# Reshaping a minibinder for a bacterial COQ10 START domain protein

The target is a bacterial coenzyme Q-binding protein COQ10 START domain-containing protein.

Target sequence: MANVTVYRTIHSPIEKVWESWDDFGGIYKFNPNLKHSRLIDGSQATGAGAKRQCDISDGKNWIREEVLEYVPHKSMKINIYEGTMPLKSAIATLRFRRVTANRTEVSMAMDFEPKMGLLGKLMLPMMKPKFRGMLNSLLEGNDAFVTQGQLANAV

Starting minibinder: SLSGSDLTPEERARLEEMLADLRQLENMAADEGEDEALDGVRRAIRVAEALLDGDEDYDYDEVDLEFAAIFLNVSAADIRAYKAFFQ

The two are predicted to dock like this:
């Protein structure tokens, strides 16, 4: 079992930061690692049981995610339950903390088990930096989206 | 005992595809300077080669047997997922 956690303080009220993540099917708007995302299986738009598919920027890979735990303005636990990534299991946990009225700390932790047993464990030193980079880019994109209205991949 | 003469045509084809993918992972690990990952991938490559060549004299230790079990039970798609993940 491996873990990666990233943090970012965003100069925005917690309600506005939360609202951007609560648009569960809309994560592609601020996640530069994605080409697109959408709600799937007729799922509800938000809350526990919401489901989305995220299509990776390479146009070939994808993941499917379901909200397992949902505490408004505090946390979301998301199961990455299917996809083309080299993961046997993966859980992403978002946490939100009001630092001041206009400053919010977002943390994103990913707990995962790699595919292919021993070979996957040998790859962990290479996997962790890649995940850390992807998660940091996601939080940077969220910051720009929330504070400036900037969409990801607007080149 | 593990022998290449015991591989089905399907197992052989799968293992050959996996070996090609493992060589690409070797290059990625070398480029990243991850010495333990590199050594592990090279060991996995030697096991895959021994299985394909039917090398009855290859002395499999416990780790080699774990790699052999992985190769006989995992799809090439799993290795390709790692390749895509790293680049």
């Amino acid at each position: 079992m491996a873990n990666v956690t990233v943090y970012r303080t965003i100069h925005s009220p917690i309600e506005k930061v939360w609202e951007s993540w609560d648009d569960f099917g809309g994560i592609y708007k601020f996640n530069p690692n994605l080409k697109h995302s959408r709600l799937i299986d007729g799922s509800q738009a938000t809350g526990a049981g919401a489901k989305r598919q995220c299509d990776i920027s390479d146009g070939k890979n994808w993941i499917r995610e379901e909200v397992l735990e949902y505490v408004p303005h505090k946390s979301m636990k998301i199961n990455i339950y299917e996809g083309t990534m080299p993961l046997k299991s993966a859980i992403a946990t978002l946490r939100f903390r009001r630092v001041t009225a206009n400053r919010t700390e977002v943390s994103m932790a990913m707990d995962f088990e790699p595919k292919m047993g021993l070979l996957g464990k040998l790859m962990l030193p290479m996997m962790k930096p890649k995940f850390r980079g992807m998660l940091n880019s996601l939080l940077e994109g969220n910051d720009a989206f929330v504070t400036q209205g900037q969409l990801a991949n607007a080149v | 005992s593990l022998s290449g003469s015991d591989l089905t045509p399907e197992e052989r084809a799968r293992l050959e595809e996996m070996l090609a993918d493992l060589r690409q992972l070797e290059n990625m690990a070398a480029d990243e300077g991850e010495d333990e990952a590199l050594d592990g991938v090279r060991r996995a490559i030697r096991v895959a080669e021994a299985l394909l060549d039917g090398d009855e004299d290859y002395d499999y230790d416990e780790v080699d047997l774990e790699f052999a079990a992985i190769f006989l039970n995992v799809s090439a798609a799993d290795i390709r997922a790692y390749k895509a993940f790293f680049q």

Every structure and every shift in binding described here is a computed prediction, and none has been checked by experiment.

## 1. Position 18

What happens when the binder's first helix takes M to K at position 18? The mutant is a poorer predicted binder than the starting design, which remains the baseline. Neither has a reliable placement on the target, so no contact can explain the difference.

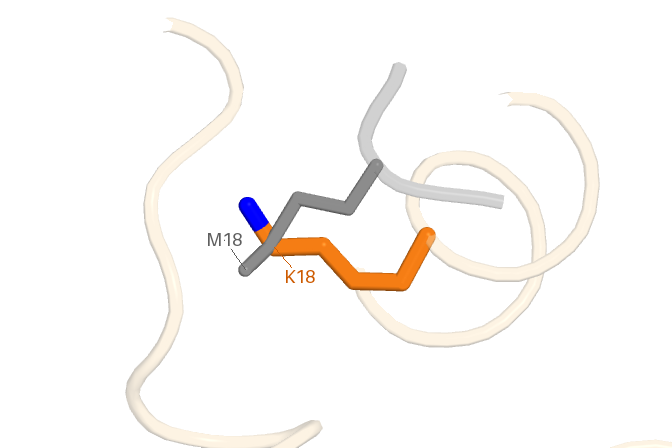
M to K at position 18, with no target residue near enough to draw; close-ups show the old side chain in gray, the new in orange and any target residues in blue. Each close-up shows one of several predicted models, with close polar atoms joined by dashes; only those that persist from model to model count as bonds in the text.

## 2. Position 70

How does I to R at position 70, in helix 3, fare? Predicted affinity falls, and the change is dropped. A branched hydrocarbon gives way to a long, charged side chain, but with both complexes uncertain, the cause stays open.

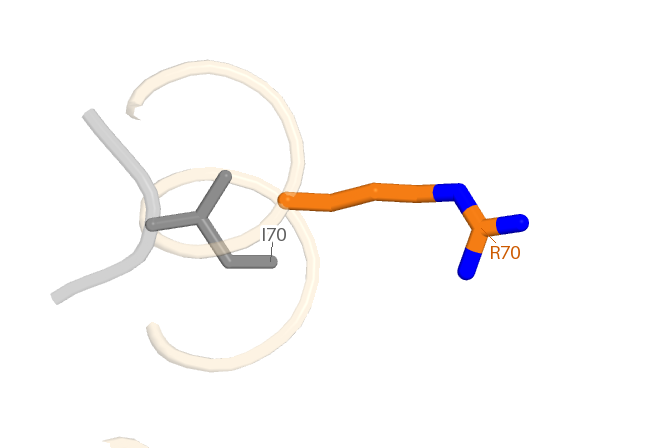
I to R at position 70, with the old binder overlaid on the new pose and no target residue in range.

## 3. Position 41

What about V to N at position 41, in helix 2? It is predicted to diminish binding, so V41 stays. Asparagine is polar and a poor helix former, which might unsettle the binder, though there is no dependable pose before or after to tell us.

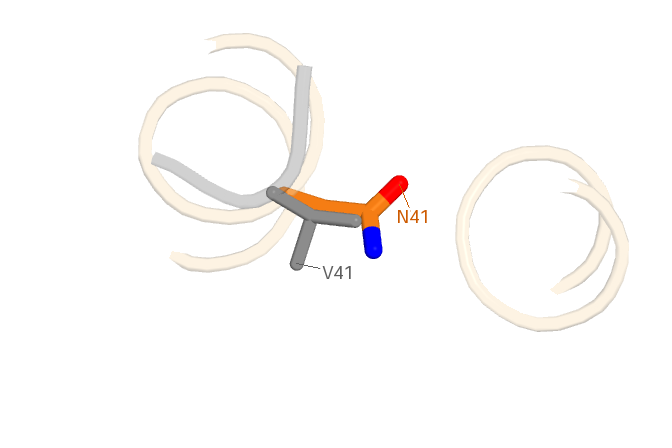
V to N at position 41, with the old binder superposed on the new pose and no target residue close by.

## 4. Position 81

Does size matter in helix 4, with A to V at position 81? The change is predicted to destabilize the complex, and the baseline stands. Valine is bulkier and less comfortable in a helix than alanine, but the docking is too uncertain in both cases to assign a cause.

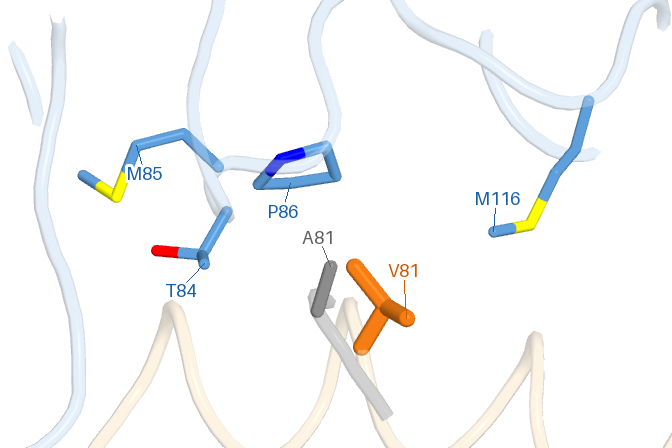
A to V at position 81, beside the target's T84, M85, P86 and M116.

## 5. Position 86

What does one hydroxyl group do, in F to Y at position 86? This mutant is a poorer predicted binder and is set aside. The ring near the end of helix 4 becomes more polar, and the binder still finds no definite seat on the target.

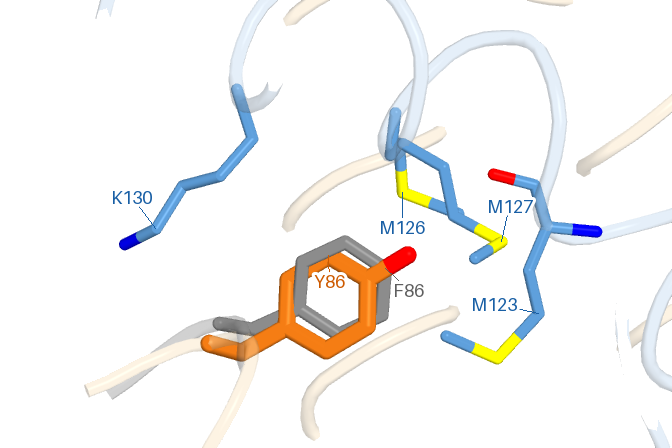
F to Y at position 86, with the target's M123, M126, M127 and K130.

## 6. Position 85

And next door, F to M at position 85? Predicted affinity falls, so the binder keeps F85. Both side chains are hydrophobic, one a rigid ring and the other a flexible chain. Without a trustworthy pose for either, we cannot say whether shape is the reason.

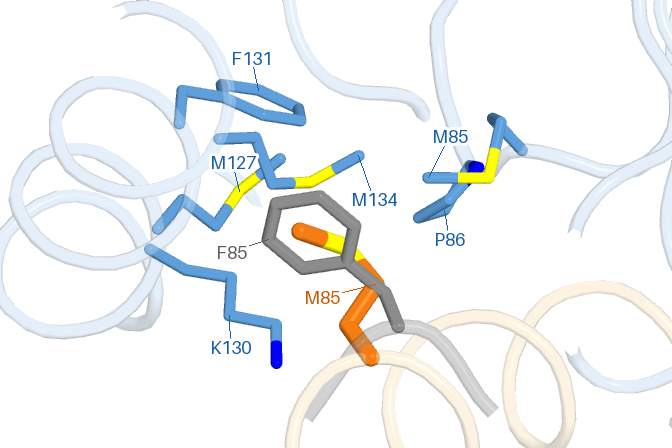
F to M at position 85, among the target's M85, P86, M127, K130, F131 and M134.

## 7. Position 34

How does the loop after helix 1 respond to E to N at position 34? The change is predicted to diminish binding and is discarded. It shortens the side chain and removes a negative charge, but neither version docks convincingly, leaving the result unexplained.

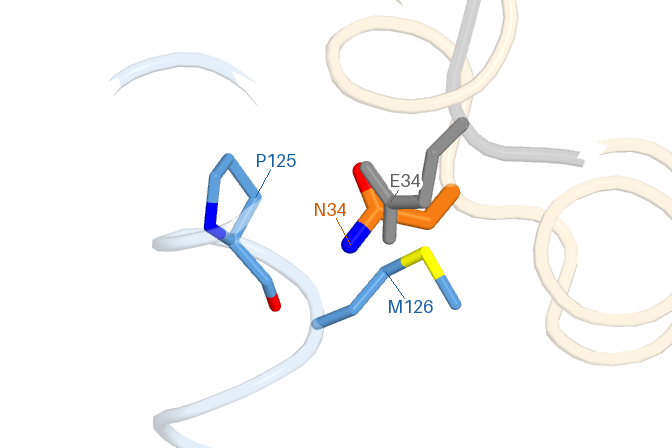
E to N at position 34, near the target's P125 and M126.

## 8. Position 84

What follows from A to N at position 84, in helix 4? The mutant is a better predicted binder and becomes the baseline. The binder now has a credible pose, in which its N84 just grazes the target's N61. So light a touch hardly accounts for the gain, and the effect may be indirect.

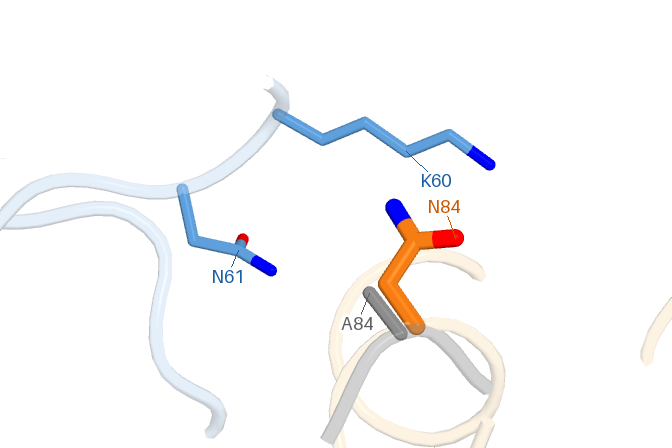
A to N at position 84, with the target's K60 and N61.

## 9. Position 32

With N84 in place, what comes of E to L at position 32, in helix 1? Predicted affinity is essentially unchanged, and the baseline keeps E32. The glutamate only brushes the target's M126, whereas leucine packs against it. Leucine suits methionine chemically, yet an added hydrophobic contact need not improve a design.

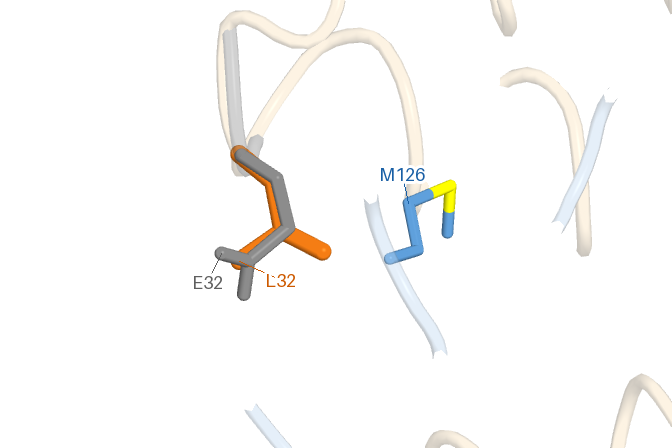
E to L at position 32, next to the target's M126.

## 10. Position 78

Is the same kind of exchange any different in helix 4, as D to L at position 78? This one is predicted to destabilize the complex severely, and it is rejected. The binder's D78 forms a salt bridge with the target's K115 and rests against M116. With leucine, the pose is no longer reliable. Leucine cannot pair with a positive charge, so the salt bridge is probably an important anchor.

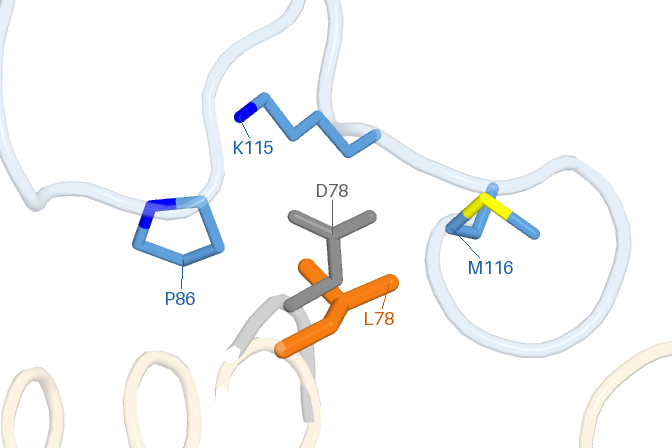
D to L at position 78, with the target's P86, K115 and M116.

## 11. Position 86

What is the effect of F to A at position 86? Predicted affinity falls sharply, so the baseline is retained. The binder's F86 lies against the target's M123, M126 and M127, while the alanine mutant has no settled placement. A lone methyl group presumably cannot cover this methionine patch. The earlier tyrosine result, although obtained without a firm pose, also fits a preference for a sizeable, wholly nonpolar side chain.

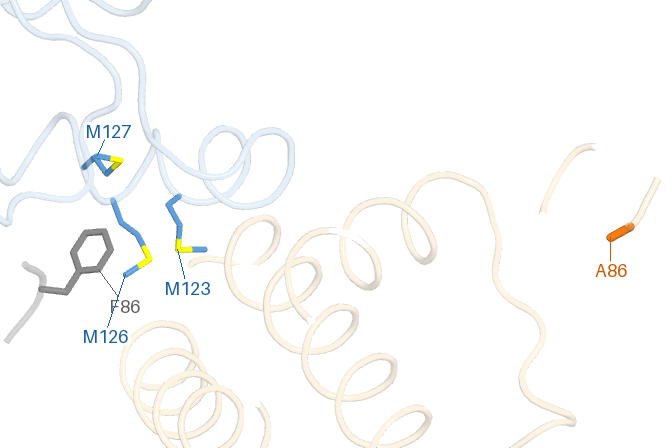
F to A at position 86, overlaid on the baseline's pose, with the target's M123, M126 and M127.

## 12. Position 66

How does helix 3 take E to Y at position 66? The mutant is a far poorer predicted binder and goes no further. The binder's E66 packs against the target's L118, and with tyrosine the docking becomes uncertain. A ring might seem a natural partner for leucine, but it may be too bulky here, or the lost charge may matter. This mutant cannot separate the two.

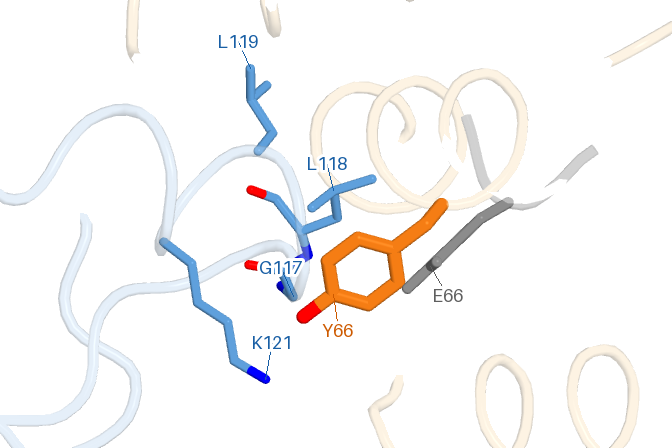
E to Y at position 66, placed on the baseline's pose, beside the target's G117, L118, L119 and K121.

## 13. Position 82

What about Y to M at position 82, in helix 4? It is predicted to boost binding greatly, and this mutant, carrying N84 and M82, is the new baseline.

The binder's Y82 packs against the target's P86, K115, M116, M123 and M127, and hydrogen bonds to the backbone of K115. Methionine gives up K115, hydrogen bond included, but keeps the nonpolar partners. Elsewhere, the binder's L22 gains contact with the target's L119. A slimmer, flexible side chain plausibly fits this methionine-rich site better and lets helix 1 settle closer, which would outweigh the lost bond.

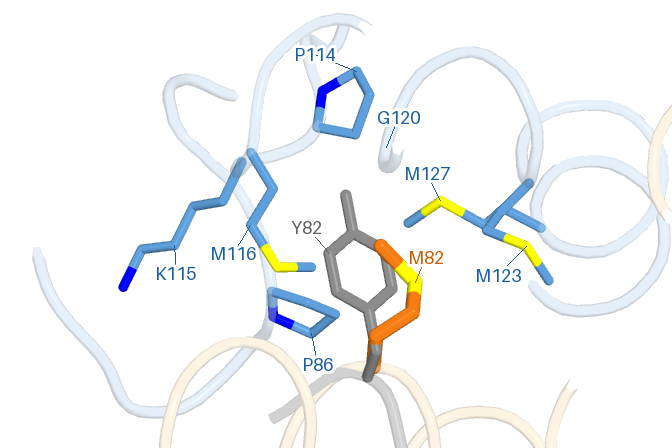
Y to M at position 82, surrounded by the target's P86, K115, M116, M123 and M127.

## 14. Position 18

Now that the baseline has a defined pose, how does M to K at position 18 behave? It is predicted to diminish binding drastically, and M18 stays. The methionine makes no consistent contact with the target, yet lysine leaves the complex without a dependable pose. Interface contacts do not explain this. Since lysine loses in both backgrounds, M18 may support the binder's own fold, where a charge would be costly.

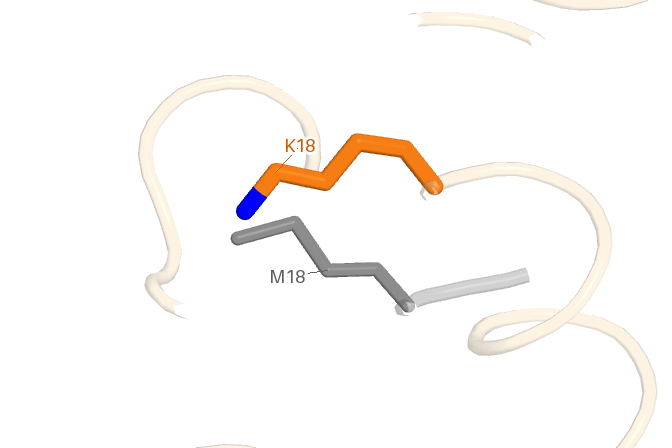
M to K at position 18, with no target residue near enough to appear.

## 15. Position 86

Where does F to L at position 86 lead? The change is predicted to stabilize the complex, and it is carried forward. Like phenylalanine, leucine packs against the target's M123, M126 and M127. In addition, the binder's V41 now meets the target's M123, and its F85 reaches the target's M134.

Leucine seems large enough to cover the patch, unlike alanine, and it lacks tyrosine's polar hydroxyl. Being more compact than phenylalanine, it may also let other side chains move in.

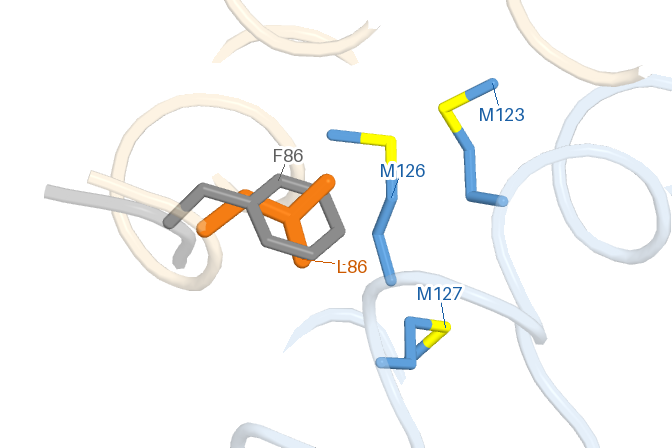
F to L at position 86, against the target's M123, M126 and M127.

## What this target wants from a binder

The best design combines A to N at position 84, Y to M at position 82 and F to L at position 86, all in helix 4. It is a far better predicted binder than the start, with a confidently modelled interface.

Final sequence: SLSGSDLTPEERARLEEMLADLRQLENMAADEGEDEALDGVRRAIRVAEALLDGDEDYDYDEVDLEFAAIFLNVSAADIRAMKNFLQ

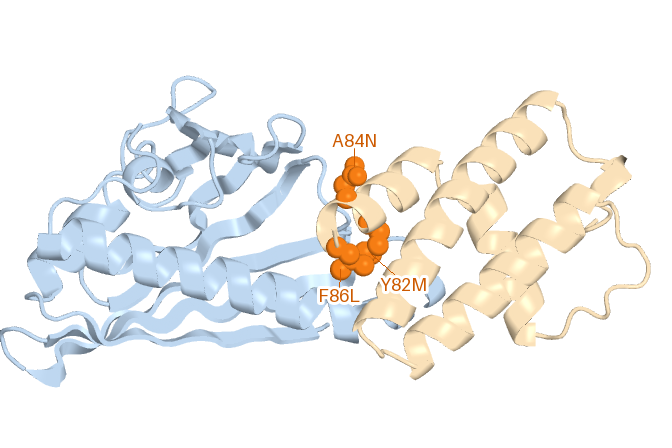
The whole final complex, with the target in pale blue, the binder in pale orange and the side chains that differ from the start as orange spheres.

The predictions favor nonpolar packing on the target's methionine-rich helical surface and neighboring loops, led by the binder's helix 4. They prefer medium-sized hydrophobic side chains at binder positions 82 and 86, where M82 and L86 share the target's M123 and M127. The binder's aromatic F85 spans the target's M85, P86, M127, K130, F131 and M134, while its small A81 rests on the target's P86.

Polar groups have their places too. The predictions favor an acidic residue at binder position 78, paired with the target's K115, and the backbone of the binder's Q87 hydrogen bonds to the target's K130. The binder's N84 is worth keeping, although it has no clear contact in the final model.

The other helices and loops complete the interface. The binder's L22, E66 and F67 cover the target's L118, L119 and L122 between them. Binder residues V74 and I79 meet the target's M116, L25 and V41 meet its M123, and A29 and E34 meet its M126. Many of these positions are never varied, so their best side chains are unknown.

The predictions argue most strongly against losing the acid at binder position 78, shrinking 86 to alanine, placing tyrosine at 66 or 82, and putting lysine at 18. What they reward is hydrophobic side chains sized to the methionine surface, with the salt bridge preserved.